# Redesigning a Two-Helix Minibinder for a Redoxin Domain Protein

The target is a redoxin domain-containing protein from Euzebya. The site poses a mixed chemical problem. Its centre is a helical surface rich in nonpolar side chains, among them the target's Leu106, Leu107, Met112, Ala116 and Leu119, with Tyr115 adding a ring and a hydroxyl group. Around it run loops carrying positive charge at Arg33, Arg125, Lys128 and Lys131. A binder must cover the greasy centre while meeting the polar, charged rim on suitable terms.

Target sequence: MAEDHDIVLHTHDGTPVRLGDLAADPLVVVLVRYFGCLPCQAFVQELDAVRDQLPPGASVVAVGGSADFQAEWLKTEKGVGMPLLLDPGQHVRDLVQLGDLSATQLLSGRGMASYAGALVGKGLRPQKITKDATKAPGVALFDPDFGVRWVHRGERIGDYPTVEELLSVVRTPAGR

The binder is a 72-residue minibinder that meets this site with two helices and the loop between them.

Starting binder sequence: QPSPASLRELFRQRLREVFGFDPDDLEDLDDEYDEDFGDADDEERELFRLFHKFQRALWRMAERARERRRRQ

Co-folded model of the target and the binder:
């Protein structure tokens, strides 16, 4: 098992970032399936728009294993402000035991509906399907020492908490 | 583990149930989808192809709806 502080992520343009340098109270990590996943993009945009509602000391990043060009697109064309980080080794996902969706989970009716909603209702365009398209969505909250405070392990495409639910959890002190 | 044929049938069922689509209307949308998915197995490749078809169908329907609104 790798030491949490030693995990190295990369910005969309290849600049290394140590996970330990992201420590916050909490660090909110959006685990995207890959950066071309439309419901993942929609959630990242929605959360990014309300980042100022996070409590003092908290911060938020998104992490995915692939599709750096779609992360760059989110930064440049959609104006996403949170860091969008690449983790090709899936080390962060492994810290919270977030795996793959089964074929039936990928084809769930609710998952397909969320995909359609992102495309039709959120102004997102069809994106190339790339590797990691079987990865489950999720959100993890880490304490400054990288203990896991809370995790949402999605069971279908688009299975993120609402932004309101996530903000409520972020505001709740650990162990309560 | 479901076969590609079983995945195709599940996909068609979802199109009918969730969207009211006739799956046969989508047969010409994916003729040229050719992406490299690396180490993906046959089931994963078929699943990704089906999702590509789904994206194309949704986009076509969204464009038709925009055209109807413009004509009113």
């Amino acid at each position: 098992m790798a030491e949490d502080h030693d995990i190295v992520l990369h910005t969309h343009d290849g600049t290394p970032v140590r996970l330990g340098d992201l420590a916050a109270d909490p660090l909110v990590v959006v685990l995207v399936r890959y950066f071309g996943c439309l419901p993942c993009q929609a959630f990242v945009q929605e959360l990014d728009a309300v980042r100022d509602q996070l409590p003092p000391g908290a911060s938020v990043v998104a992490v995915g294993g692939s599709a750096d060009f779609q992360a760059e697109w989110l930064k440049t064309e959609k104006g996403v402000g949170m860091p969008l980080l690449l983790d090709p080794g899936q080390h962060v996902r492994d810290l919270v035991q977030l795996g793959d969706l089964s074929a039936t989970q990928l084809l769930s009716g609710r998952g397909m509906a969320s995909y359609a909603g992102a495309l039709v209702g959120k102004g997102l365009r069809p994106q190339k399907i790339t590797k990691d398209a079987t990865k489950a969505p999720g959100v993890a909250l880490f304490d400054p020492d990288f203990g896991v405070r809370w995790v949402h392990r999605g069971e279908r495409i688009g299975d993120y908490p609402t932004v309101e639910e996530l903000l409520s959890v972020v505001r709740t002190p650990a162990g309560r | 583990q479901p076969s590609p044929a079983s995945l195709r049938e599940l996909f068609r069922q979802r199109l009918r149930e969730v969207f009211g689509f006739d799956p046969d209307d989508l047969e010409d949308l994916d003729d040229e989808y050719d992406e490299d998915f690396g180490d993906a197995d046959d089931e994963e490749r078929e699943l990704f192809r089906l999702f590509h078809k789904f994206q194309r169908a949704l986009w076509r329907m969204a464009e038709r709806a925009r055209e109807r609104r413009r004509r009113q």

Everything below, structures and outcomes alike, was computed by a model that scores interfaces; nothing was measured in a laboratory. Each design was compared with the working design, meaning the best one so far.

## 1. p.Phe48His

Changing Phe48, in the binder's second helix, to histidine left predicted affinity essentially unchanged. Phe48 had lain against the target's Ile129, Ala133 and Thr134. His48 kept the first two contacts and lost Thr134. Histidine is more polar but still a flat aromatic ring, which may be why the exchange cost so little. The working design kept Phe48.

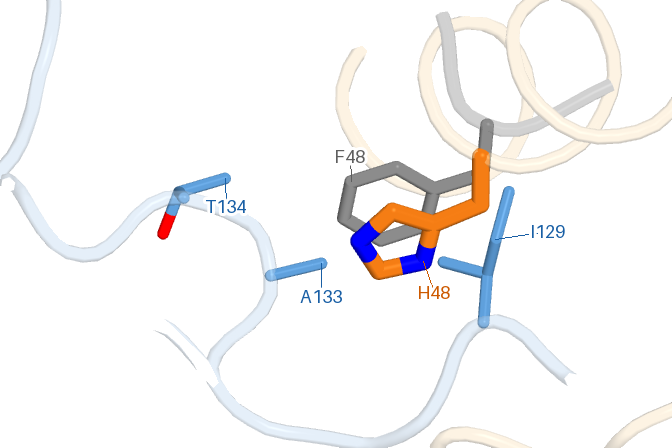
p.Phe48His in close-up, with the old side chain gray, the new one orange and the target's Ile129, Ala133 and Thr134 blue. Only one of the repeated predictions is pictured each time, with dashes for its possible hydrogen bonds; a bond that most other predictions lack is treated as absent in the text.

## 2. p.Arg14Trp

In this design, Arg14 of the binder's first helix became tryptophan, and predicted affinity decreased. The arginine side chain had hydrogen-bonded to the backbone of the target's Leu107 and rested on Met112. The model found no reliable placement for Trp14. Tryptophan is bulky and lacks arginine's charge, so it probably could not stand in for a side chain that had paired a polar contact with a nonpolar one. Arg14 stayed.

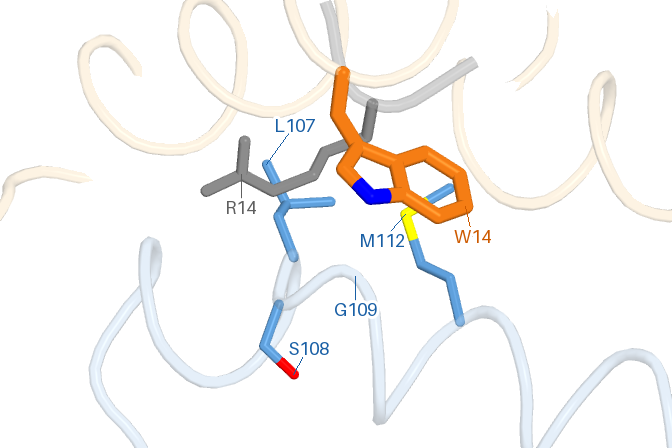
p.Arg14Trp, with the variant laid onto the earlier design's pose, near the target's Leu107, Ser108, Gly109 and Met112.

## 3. p.Glu35Gln

Replacing Glu35, in the binder's loop, with glutamine produced no real shift in predicted affinity. Glu35 had formed a salt bridge with the target's Lys128. Gln35, similar in size but uncharged, gave that up and kept only faint contact with Lys128 and Ile129. Elsewhere the binder's Phe11 gained Leu107 while its Glu44 lost Thr134. The salt bridge apparently contributed little to the prediction, perhaps because it sat at the rim. Glu35 was retained.

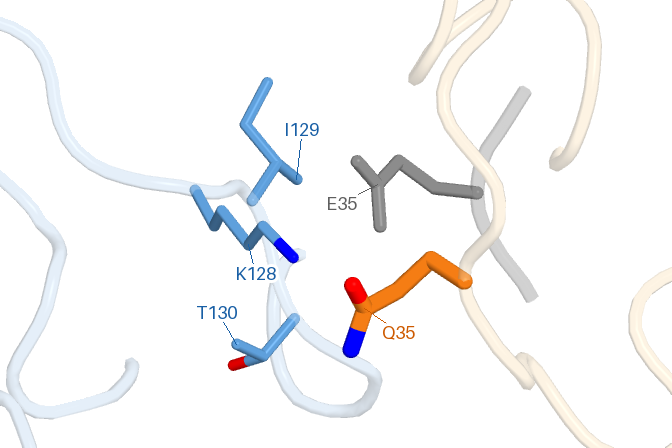
p.Glu35Gln, shown with the target's Lys128, Ile129 and Thr130.

## 4. p.Phe48Glu

The second change at Phe48 introduced glutamate, and here predicted affinity decreased. The aromatic ring's contacts with the target's Ile129, Ala133 and Thr134 were replaced by a side chain the model could not place with confidence. A negative charge is a poor match for Ile129 and Ala133, a likely reason why glutamate fared worse than histidine had. The working design still carried Phe48.

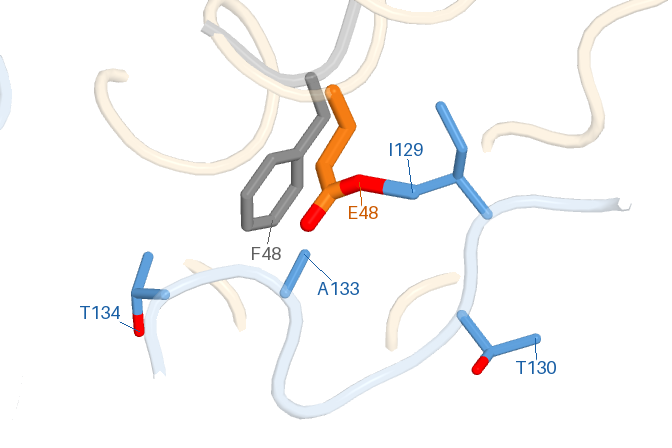
p.Phe48Glu, shown with the target's Ile129, Thr130, Ala133 and Thr134.

## 5. p.Phe54Leu

With leucine in place of Phe54, in the middle of the binder's second helix, predicted affinity increased. Both side chains touched the same target residues, Met112 and Tyr115, so the local contacts do not explain the gain. Small shifts appeared elsewhere: the binder's Val18 reached Ala113, Tyr33 reached Ile129 and Gln55 reached Leu38, while Phe19 lost Ala116 and Gln55 lost its hydrogen bond to Tyr115. The smaller leucine may have let the binder settle slightly differently. This change was carried forward, and Leu54 joined the working design.

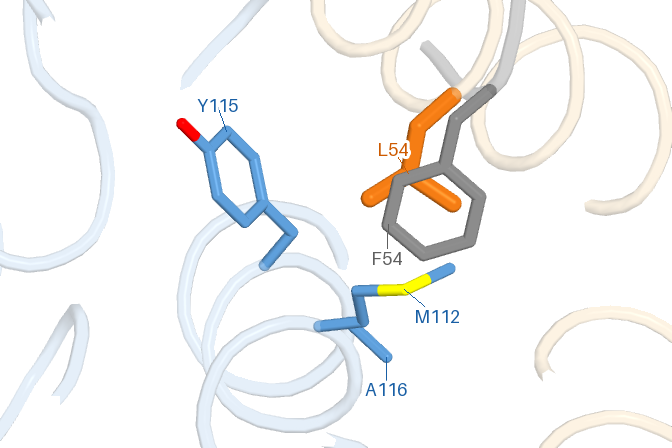
p.Phe54Leu, shown with the target's Met112, Tyr115 and Ala116.

## 6. p.Trp59Arg

Trp59, near the end of the contact surface on the second helix, was changed to arginine; predicted affinity decreased. The tryptophan had spread over the target's Leu119, Arg125 and Pro126, whereas Arg59 kept only a marginal contact with Pro126. The binder's Phe19 regained Ala116, which did not make up the difference. Arginine gives up the broad aromatic surface and places a positive charge near the target's own Arg125, a plausible source of the loss. Trp59 remained.

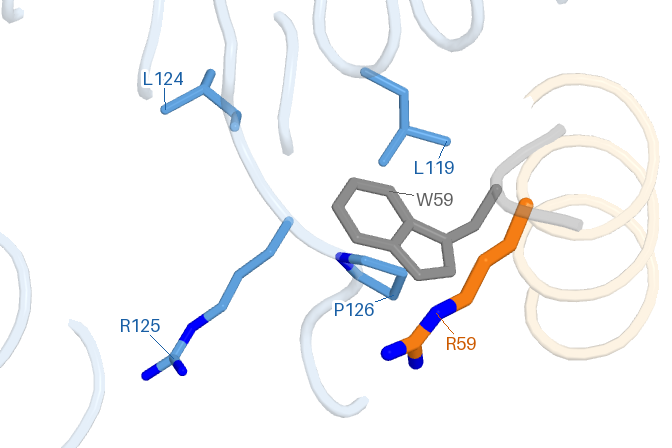
p.Trp59Arg, shown with the target's Leu119, Leu124, Arg125 and Pro126.

## 7. p.Leu54Val

Position 54 was revisited with valine, and predicted affinity decreased sharply. Leu54 had nestled against the target's Met112 and Tyr115; Val54 had no dependable position in the model. Valine is also nonpolar but shorter, so it may not have filled the same space. Leu54 was kept.

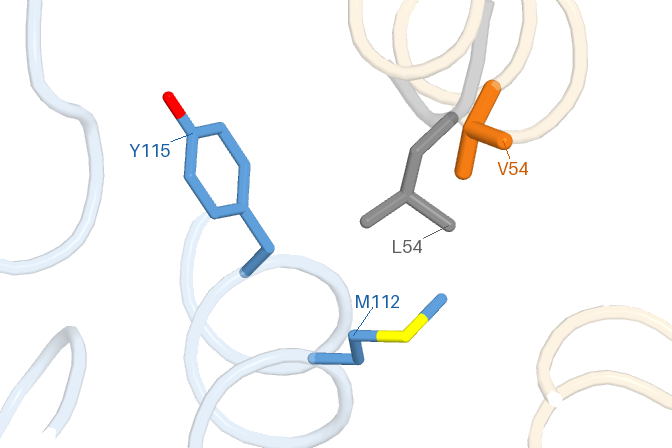
p.Leu54Val, shown with the target's Met112 and Tyr115.

## 8. p.Leu7Ala

Trimming Leu7, near the start of the binder's first helix, to alanine meant that predicted affinity decreased. Leu7 had made only light contact with the target's Ala103 and Leu107, and Ala7 retained just a trace of the latter. The binder's Phe19 gained Ala116, but Leu54 lost Tyr115. The loss of nonpolar surface is the simplest explanation, though the shift at Leu54 may have contributed. Leu7 stayed in place.

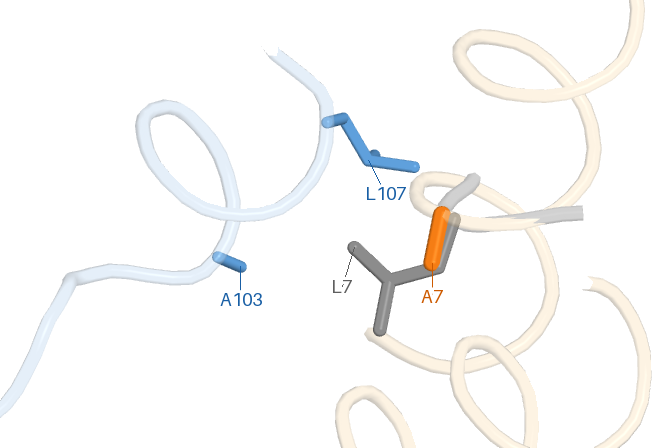
p.Leu7Ala, shown with the target's Ala103 and Leu107.

## 9. p.Leu54Lys

Lysine at position 54 caused a large drop: predicted affinity decreased far below that of the working design. The leucine's contacts with the target's Met112 and Tyr115 gave way to a side chain without a trustworthy placement. A long, positively charged group probably suits this largely nonpolar spot badly. The working design held on to Leu54.

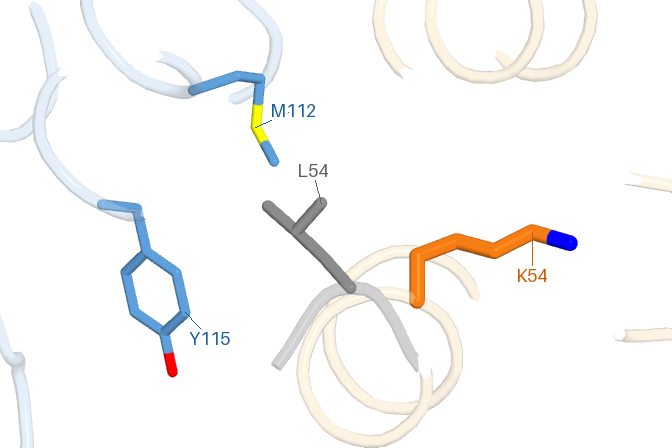
p.Leu54Lys, shown with the target's Met112 and Tyr115.

## 10. p.Tyr33Glu

When Tyr33, in the binder's loop, was exchanged for glutamate, predicted affinity decreased. The tyrosine side chain had hydrogen-bonded to the backbone of the target's Ile129 and also covered that residue. Glu33 found no lasting partner on the target, and the binder's Gln55 lost Pro126. Glutamate lacks the aromatic ring that had covered Ile129, which may account for much of the loss. Tyr33 was left as it was.

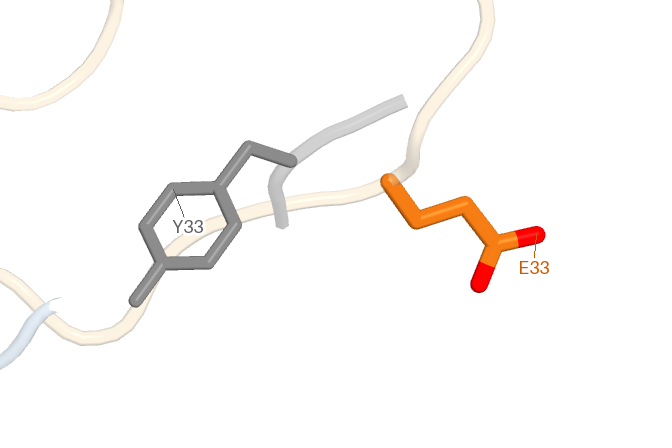
p.Tyr33Glu, with the old binder laid onto the new pose; no target residue is close enough to be drawn.

## 11. p.Leu54Ile

Isoleucine, the next residue placed at position 54, saw predicted affinity decrease sharply. Leucine and isoleucine have the same atoms and similar greasiness, yet the model could not settle Ile54 against the target's Met112 and Tyr115. What differs is where the side chain branches, so shape, and not just nonpolar character, seems to matter here. Leu54 again remained.

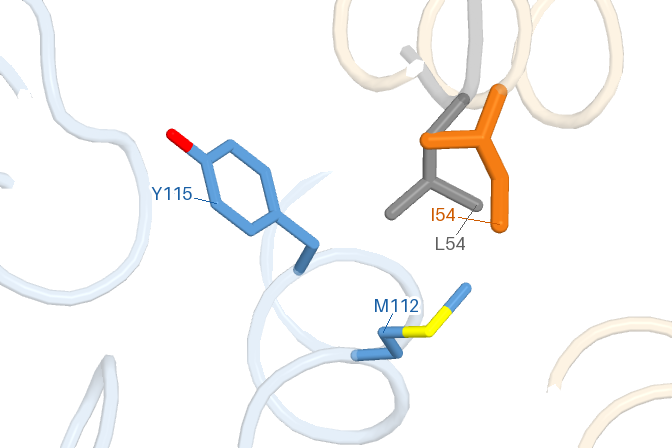
p.Leu54Ile, shown with the target's Met112 and Tyr115.

## 12. p.Leu54Gln

Glutamine was then tried in place of Leu54, and predicted affinity decreased by a large margin. Once more the contacts with the target's Met112 and Tyr115 were not confidently reproduced. Glutamine is uncharged but polar, which suggests that removing lysine's charge is not enough to make a polar side chain welcome. Leu54 was not displaced.

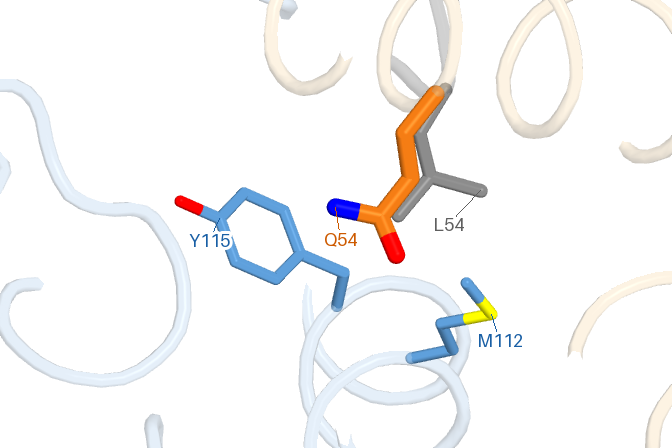
p.Leu54Gln, shown with the target's Met112 and Tyr115.

## 13. p.Gln55Lys

Next door, Gln55 was changed to lysine, and predicted affinity decreased steeply. Gln55 had touched the target's Leu38, Tyr115 and Pro126, and its side chain had hydrogen-bonded to the backbone of Gln127. Lys55 had no convincing placement. The target's Arg125 and Lys128 lie in the same loop region, so an added positive charge may have been unwelcome. Gln55 was preserved.

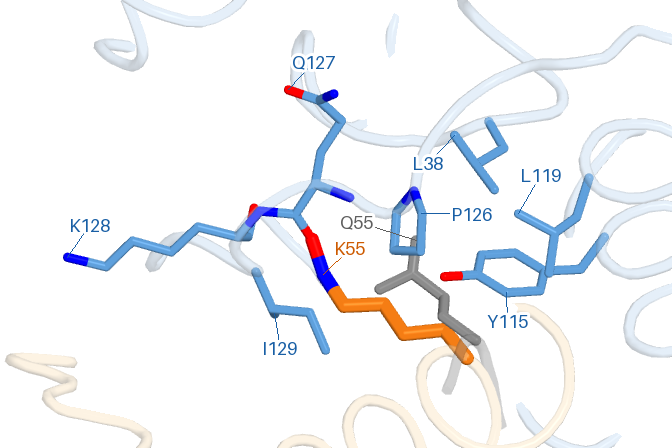
p.Gln55Lys, shown with the target's Leu38, Tyr115, Leu119, Pro126, Gln127, Lys128 and Ile129.

## 14. p.Leu47Glu

Leu47, on the second helix, became glutamate in this design, and predicted affinity decreased heavily. The leucine had sat against the target's Ala103 and Leu107, and the model gave Glu47 no secure position there. Setting a negative charge against two nonpolar residues is a likely cause. Leu47 was maintained.

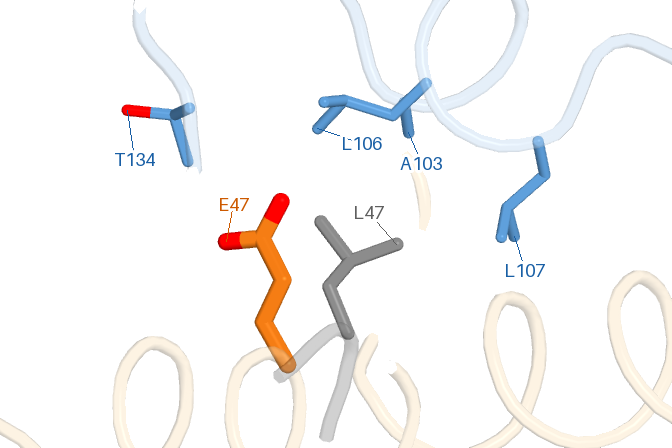
p.Leu47Glu, shown with the target's Ala103, Leu106, Leu107 and Thr134.

## 15. p.Leu15Phe

Exchanging Leu15, on the binder's first helix, for phenylalanine meant that predicted affinity increased. Leu15 had only grazed the target's Met112; Phe15 made fuller contact with it, as a larger nonpolar side chain might. The rest of the interface changed both ways. The binder's Phe19 exchanged Ala113 for Ala116, Phe51 lost Leu107, and Arg14 lost its hydrogen bond to the Leu107 backbone. Phe15 was adopted alongside Leu54 in the working design.

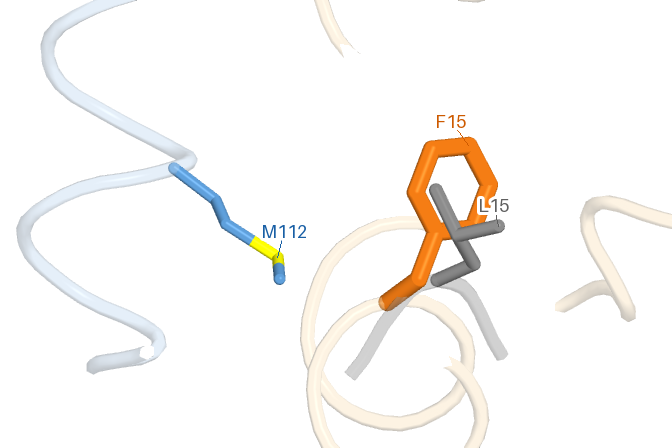
p.Leu15Phe, shown with the target's Met112.

## 16. p.Phe51Glu

Here Phe51, on the second helix, was changed to glutamate, and predicted affinity increased. Phe51 had leaned on the target's Leu106, Ile129 and Ile157. Glu51 gave up Leu106 and Ile157, kept Ile129, and gained a salt bridge with Arg33, hydrogen bonds to Tyr34 and Tyr115, and contact with both tyrosines. The binder's Glu35 also met Lys128, and Leu50 met Leu107. A negative charge near Arg33 probably repaid the lost nonpolar contact. Glu51 was carried forward.

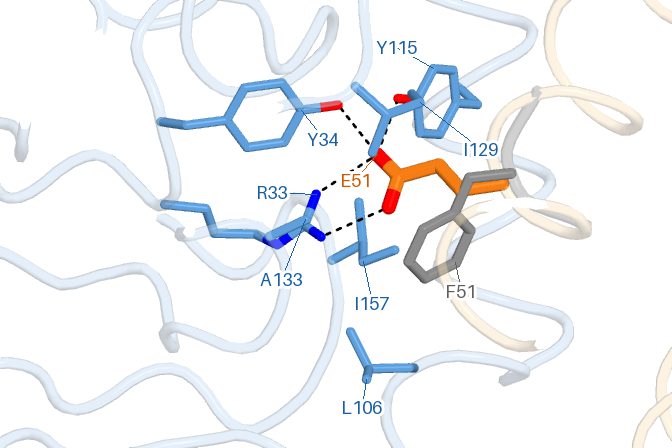
p.Phe51Glu, shown with the target's Arg33, Tyr34, Leu106, Tyr115, Ile129, Ala133 and Ile157.

## The final design

The best design overall was the last one, p.Leu15Phe/p.Phe54Leu/p.Phe51Glu. Its predicted affinity increased greatly relative to the starting binder, and the model placed its interface with confidence.

Final binder sequence: QPSPASLRELFRQRFREVFGFDPDDLEDLDDEYDEDFGDADDEERELFRLEHKLQRALWRMAERARERRRRQ

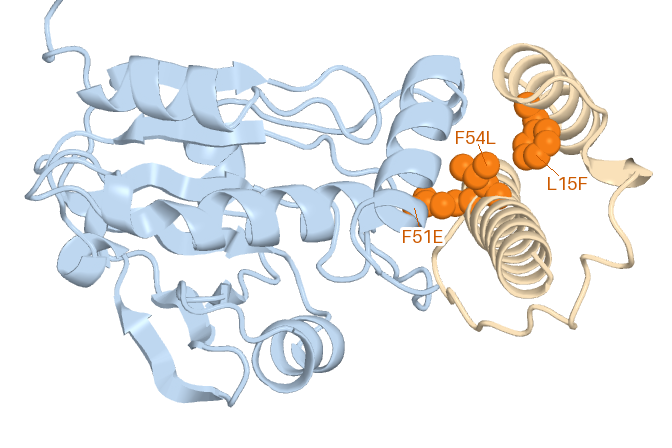
The whole final complex, with the target pale blue, the binder pale orange and the side chains that differ from the start shown as orange spheres.

## What this target wants from a binder

The predictions favor a nonpolar core facing the target's helices. Leucine at binder position 54 is the most clearly defined preference: it outranked phenylalanine, while valine, isoleucine, lysine and glutamine all fell far behind it, so both nonpolar character and shape appear to count. Leucine is also favored over glutamate at 47 and over alanine at 7, and phenylalanine over leucine at 15, where it meets Met112.

Around that core, the predictions favor aromatic side chains at 33, 48 and 59. Position 48 tolerated histidine but not glutamate, and neither glutamate at 33 nor arginine at 59 was a good substitute. Gln55, which spans nonpolar contacts and a backbone hydrogen bond, is best not replaced by lysine. Arg14 is favored over tryptophan, although its hydrogen bond to Leu107 was absent from the improved design with Phe15, so that bond alone may not explain its value.

Negative charge is a matter of place. It is favored at 51, within reach of the target's Arg33 and two tyrosines, yet disfavored at 33, 47 and 48. At 35 its salt bridge with Lys128 seemed dispensable. What to avoid, then, is a charged or polar side chain set against the nonpolar centre, and added positive charge beside the target's basic loop. Only a few residues were tried at most positions, so these remain computed preferences awaiting experiment.